# Mutating a minibinder against an NAD(P)-binding domain

The target was a eukaryotic NAD(P)-binding domain-containing protein: MLRLSLLLLVGPLDALRVAVTGAGGQTGQHAFRKLLALPEFEPVGIVRSEESKAALVKSGVPADAVTVADVTDEAAIAAALAGCDALIIGTSAKPAPSGETDESTGRPIFGFPNGQPEAVDWLGQKSQIDGAKAAGAIHVVLCSSMGGTDPGNMLNALGRESLPDGSTKGGDILLWKRKAEKYLIDSGVPFTIVHPGGLLNEPGGKRQLVLGVDDERTVGERSIPREDVAEVLVQALRIPAYRGRSFDLRSMNEGEGAVTTDFAALLDELGGRDCDYSLGKMA

The starting design was a 65-residue minibinder: MKLSDYDVWRFDFDDETVIFLETPKGSVYEVYYKGDTARVYPWKNGDDDDIDDDDLLELAAKVLR

Here is the predicted structure of the unmutated complex.
């Protein structure tokens, strides 16, 4: 009753003002465009550069719906979030080719030439959470990642360097993401934390989606299209039961199972479970 | 061997694509695409016997669709 009453105050005439960070990114852009198409939302896309904004505007996004602010600039993010009711955190350090090759194997070396995980996935996420809290946001939806219960997950090796003294530097993206997740949980801001599995660039809306917790493997699970991740991020804003929840998100292969169209029923598959942050490791 | 048995991550960069395939026994393979070429690189050893590169390429081709 109480939670339903809160959401009934946010209708088409009082559109929810939603900031989306990473709005030019592969997942964040899908979320931003979905919100632009829904009359109950007034989205603001936050992108890192004028080039990212220009690309969105060229593709038909209204210029006044896009703001440039780097999440690593705490003051800029706080200013960009002022006046927003909710936030989707779609930023992540992006692995990319460094331009170097491992001479012994011929493998292209991937790292984070455009922003390290500590700066983006921890400090940038912290700045966004702080800014949302200061703005009085009623909901923060964080797009993080599966793999957080296993410090040995292969994603943590991206961008890692072995130093001559036997120590390492860089890498550990999932440890930094998990630190930001815990910070959000402890912040007191109503949250939803989504852990997508392996990411695909296929069209969304064609698969059964599957929820879980704590990196549990279930039969038939697949990676998930980024567009389907974005749909869950948006649906979390529409469905009150998603508040205070953390979960893994994967999919079945196209043609296997029934395409998910009821996102309240999807959440019920968790049976009230949430992810256990005593598992795994934080940076 | 079935794609459903693997965890899959795809990353696209301009004319390059990387697909990571993780087996149920913890082995990880990188399938790297650039232009018309594809290469398979072992990333992490698990409890599997060695898997033929052609089998991994066949799985990765299903991901590219």
């Amino acid at each position: 009753m109480l939670r339903l009453s809160l959401l009934l105050l946010v209708g088409p005439l009082d559109a929810l003002r939603v900031a989306v960070t990473g709005a030019g990114g592969q997942t964040g852009q899908h979320a931003f465009r979905k919100l632009l198409a829904l009359p109950e939302f007034e989205p603001v896309g936050i992108v890192r550069s004028e080039e990212s904004k220009a690309a969105l505007v060229k593709s038909g996004v209204p210029a006044d719906a896009v703001t440039v602010a780097d999440v690593t600039d705490e003051a800029a993010i706080a200013a960009a979030l002022a006046g927003c009711d909710a936030l989707i955190i779609g930023t992540s350090a992006k692995p990319a080719p460094s331009g170097e090759t491992d001479e012994s194997t011929g493998r292209p070396i991937f790292g984070f030439p455009n922003g390290q995980p500590e700066a983006v996935d921890w400090l940038g996420q912290k700045s966004q959470i702080d800014g949302a809290k200061a703005a009085g946001a009623i909901h923060v939806v964080l797009c993080s990642s599966m793999g957080g219960t296993d410090p040995g997950n292969m994603l943590n090796a991206l961008g890692r360097e072995s130093l001559p003294d036997g120590s390492t530097k860089g890498g550990d993206i999932l440890l930094w993401k998990r630190k930001a997740e815990k910070y959000l949980i402890d912040s007191g801001v109503p949250f939803t934390i989504v852990h997508p599995g392996g990411l695909l660039n296929e069209p969304g809306g064609k698969r059964q989606l599957v929820l879980g917790v704590d990196d549990e493997r279930t039969v038939g699970e697949r990676s998930i299209p980024r567009e389907d991740v974005a749909e869950v991020l948006v649906q979390a804003l529409r469905i009150p039961a998603y508040r205070g929840r953390s979960f893994d998100l994967r999919s079945m292969n196209e043609g296997e199972g029934a395409v998910t169209t009821d996102f309240a029923a999807l959440l019920d598959e968790l049976g009230g479970r949430d992810c256990d942050y005593s598992l795994g490791k934080m940076a | 061997m079935k794609l459903s048995d693997y965890d899959v991550w795809r990353f696209d960069f301009d004319d390059e694509t990387v697909i990571f395939l993780e087996t149920p026994k913890g082995s990880v393979y990188e399938v790297y695409y650039k232009g018309d070429t594809a290469r398979v690189y072992p990333w992490k050893n698990g409890d599997d016997d060695d898997i033929d590169d052609d089998d991994l390429l066949e799985l990765a081709a299903k991901v590219l669709r």

The site combined nonpolar patches, around target P97, F110 and M154, with charged loop residues such as R107, R217, E221 and R222. The binder faced it mainly with four strands. All structures and changes in binding here were computed, and none was checked by experiment. Each round mutated the parent sequence, meaning the best binder so far.

## Round 1: V to N at position 8

This mutation left predicted binding about the same. V8 had hydrogen-bonded to target S223 through its backbone, while N8 only grazed G198 and S223. That bond apparently mattered little, and valine stayed.

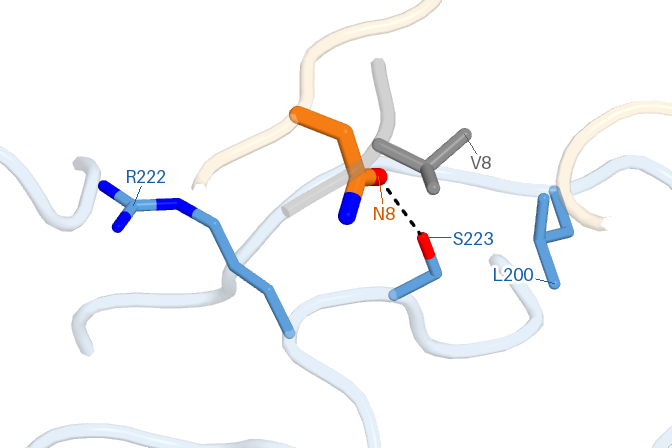
V to N at position 8, with the old side chain gray, the new one orange, and target L200, R222 and S223 blue. Only one of the repeated predictions is pictured each time, with dashes for its possible hydrogen bonds; the text goes by what most predictions agree on, which may be fewer bonds.

## Round 2: W to N at position 9, F to Y at position 13

The pair came out level in the prediction and was not kept. N9 still lay against target G198 and added a hydrogen bond to the L199 backbone. Y13 lost target F110 but reached K94 and bonded to the P95 backbone. New polar contacts may have offset lost nonpolar surface.

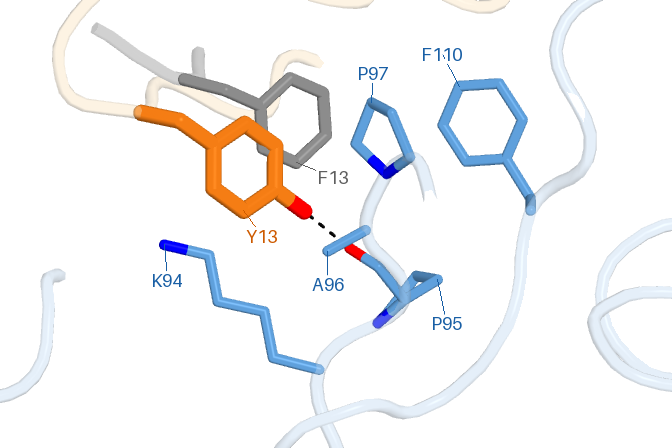
F to Y at position 13, beside target K94, P95, A96, P97 and F110.

## Round 3: F to V at position 20, R to H at position 65

Predicted binding hardly changed, so the parent sequence stood. F20 had rested on target M154, and R65 had brushed target E202. The variant could not be placed reliably, leaving its contacts unknown.

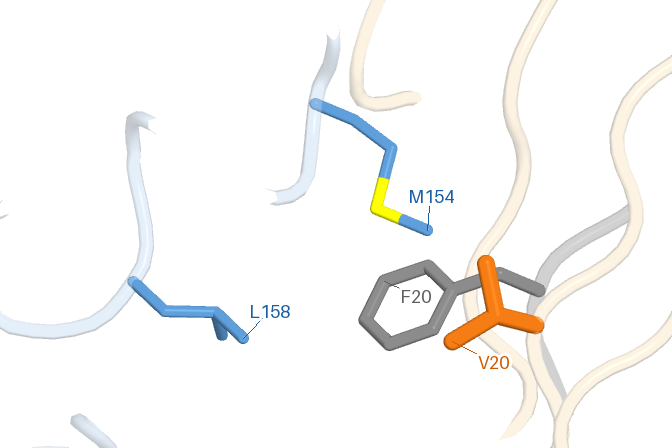
F to V at position 20, near target M154 and L158.

## Round 4: E to M at position 16

This mutation brought a large predicted gain and entered the parent sequence. Glutamate, on the second strand, had scarcely reached target P97, whereas methionine settled against both P97 and F110. A flexible, nonpolar side chain probably suited those rings better than a charge did. The binder also shifted, gaining a backbone hydrogen bond between its V8 and target R222.

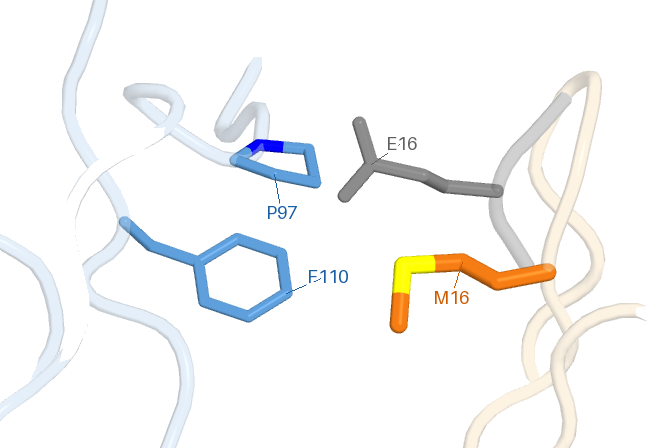
E to M at position 16, with target P97 and F110.

## Round 5: W to E at position 9

The variant was predicted to bind far worse and was dropped. In the parent sequence, this first-strand tryptophan lay against target M146, G197 and R222. No dependable pose emerged for glutamate. Since asparagine had been tolerated in round 2, on a different background, the charge may have mattered more than the missing ring.

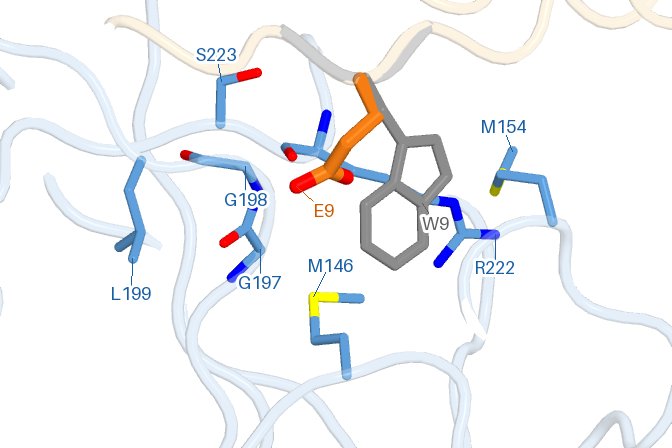
W to E at position 9, overlaid on the earlier pose among target residues including M146, G197 and R222.

## Round 6: Y to F at position 6, E to Q at position 22

Together these came out far ahead in the prediction, and both were carried forward. F6 gave up a backbone hydrogen bond to target R217. Q22 bonded to the backbone of target M154, where glutamate had made no lasting contact, perhaps because an amide can donate a hydrogen bond. The binder moved, bringing its L3 and S4 against target E221. Neither mutation was tested alone, so the credit could not be divided.

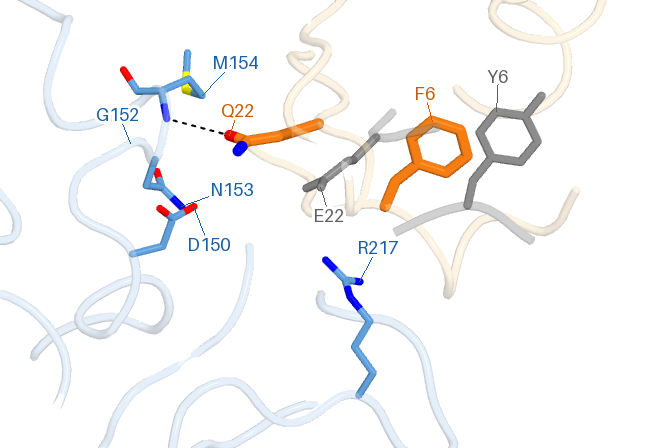
Y to F at position 6 and E to Q at position 22, with target residues including N153, M154 and R217.

## Round 7: F to L at position 6, V to A at position 28

A large predicted loss ruled this pair out. Position 6 remained at the fringe, but on the third strand, the shorter alanine nearly lost valine's contact with target M154. The binder also shifted, losing its contacts with target E221. Either mutation could have been responsible.

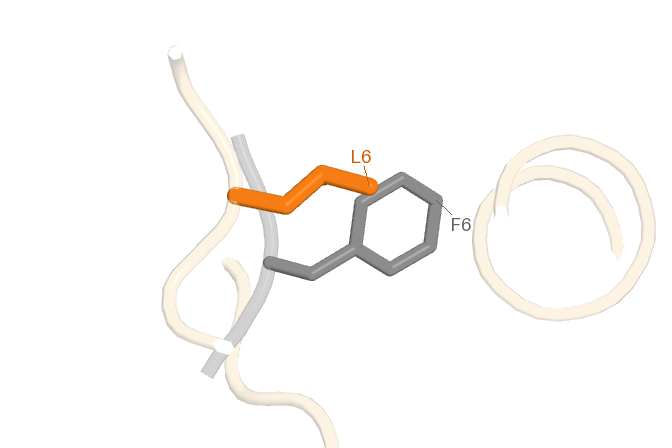
F to L at position 6, with the old binder overlaid on the new pose and no target residue near enough to draw.

## Round 8: D to E at position 5, K to Y at position 62

This variant fell far behind in the prediction and was set aside. The backbone of loop residue D5 had bonded to target R217, which E5 merely skimmed. Position 62, in the helix, hardly met target E202 with either side chain. The contacts hinted at the loop mutation without isolating it.

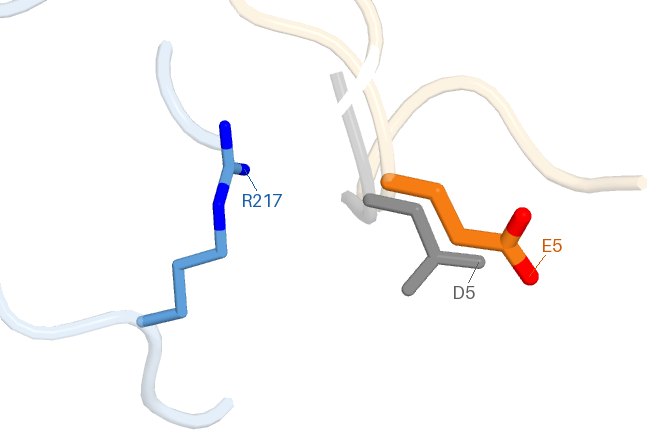
D to E at position 5, next to target R217.

## Round 9: Y to M at position 41

Predicted binding became much worse, so tyrosine stayed. From the fourth strand, Y41 had leaned on target T105 and R107, while methionine reached only R107. A broad ring probably covered this loop better than a narrow chain.

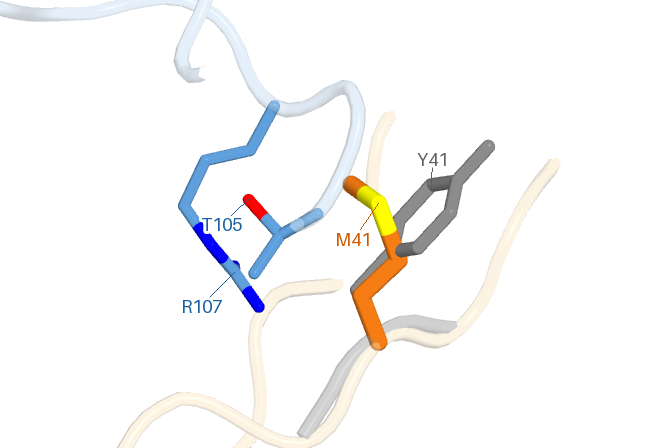
Y to M at position 41, beside target T105 and R107.

## Round 10: D to A at position 7

The result was a large predicted loss, and aspartate was retained. On the first strand, D7 had formed salt bridges with target R217 and R222. Small, uncharged alanine could not replace them, and the binder changed position. Lost charge pairing was the likely cause.

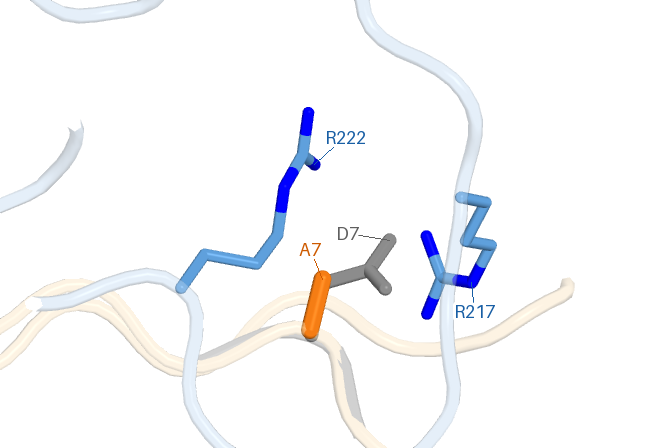
D to A at position 7 near target R217 and R222, with the old binder overlaid on the new pose.

## Round 11: F to L at position 20, P to V at position 24

These mutations were predicted to weaken binding greatly, and neither was kept. L20 still rested on target M154, but V24 lost proline's contact with target R217, and the contacts with E221 disappeared. Proline's rigidity may have helped shape its loop, though its effect was not separated from that of position 20.

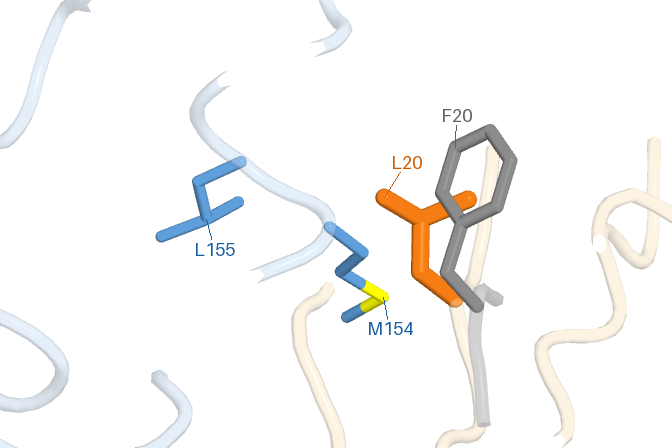
F to L at position 20, with target M154 and L155.

## Round 12: Q to L at position 22

Leucine came out far behind in the prediction, leaving glutamine in place. It touched target M154, but its side chain could not hydrogen-bond to that residue's backbone, and the pose shifted. This suggested that the polar bond was worth more here than nonpolar contact.

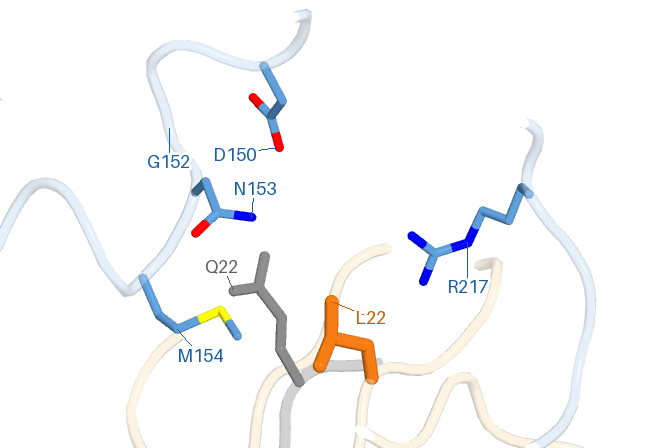
Q to L at position 22, near target D150, G152, N153, M154 and R217.

## Round 13: R to H at position 65

On its own, this mutation gave a large predicted loss and was discarded. Both versions of the binder's last residue only grazed target E202. The contacts did not explain the result, and the same mutation had been part of a neutral pair in round 3.

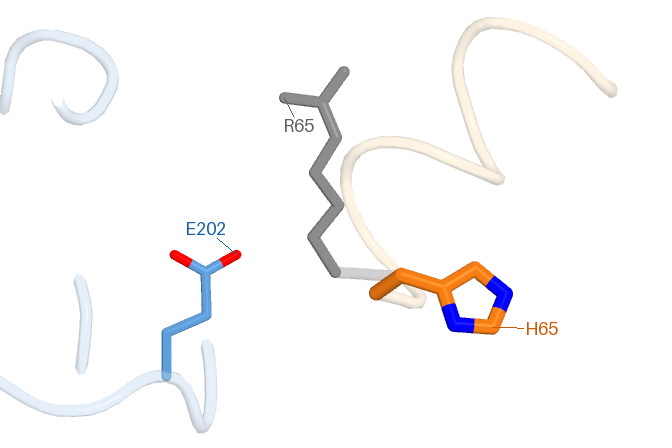
R to H at position 65, beside target E202.

## Round 14: D to E at position 7, Y to S at position 32

The pair was predicted to bind far worse and was not adopted. E7 kept the negative charge but paired with target R250 instead of R217 and R222. On the third strand, serine lost tyrosine's contacts with target R107 and P108. Either change could have been costly.

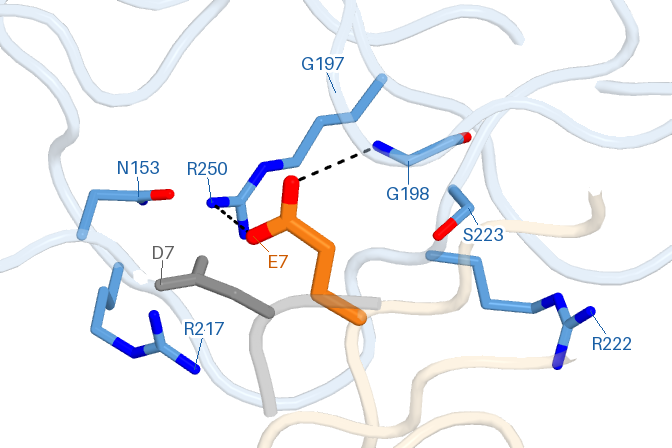
D to E at position 7, among target residues including R217, R222 and R250.

## Round 15: R to Q at position 10, F to M at position 20

The prediction put this variant far behind, and the parent sequence held. Q10, like arginine, made only glancing contacts, while M20 kept target M154 and added L158. Elsewhere, binder L3, M16 and Y32 lost contact with target E221, P108 and R107, respectively. The mutated positions themselves offered no clear explanation.

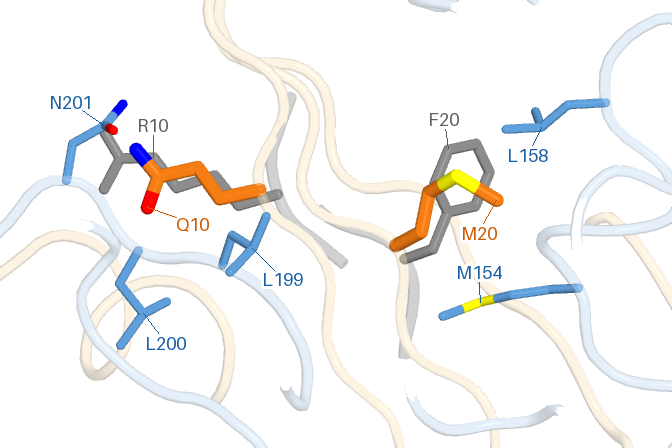
R to Q at position 10 and F to M at position 20, with target M154, L158, L199, L200 and N201.

## What this target wants from a binder

The best design came from round 6: MKLSDFDVWRFDFDDMTVIFLQTPKGSVYEVYYKGDTARVYPWKNGDDDDIDDDDLLELAAKVLR

It carried Y to F at position 6, E to M at position 16 and E to Q at position 22. It was predicted to bind far better than the start, with a confidently modelled interface.

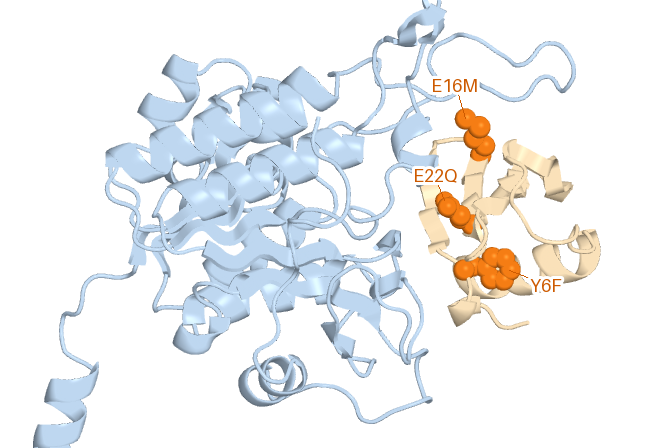
The final complex, with the target pale blue, the binder pale orange and the mutated side chains as orange spheres.

The predictions favored a nonpolar methionine at binder position 16, beside target P97, and a hydrogen-bonding glutamine at 22, facing the M154 backbone. They also favored aspartate at 7, paired with target R217 and R222, and an aromatic tyrosine at 41, against T105 and R107. Around these, binder W9, F20, V28 and W43 covered target M154, while binder E30 and Y32 met target R107, although their individual contributions were less certain.

The predictions argued against an acid at 9 or 16, removing the charge at 7, a purely nonpolar side chain at 22, and losing the ring at 41. Shrinking positions 28 and 32 also looked risky, though each was tried only in a pair, and even the peripheral R65 was best left alone.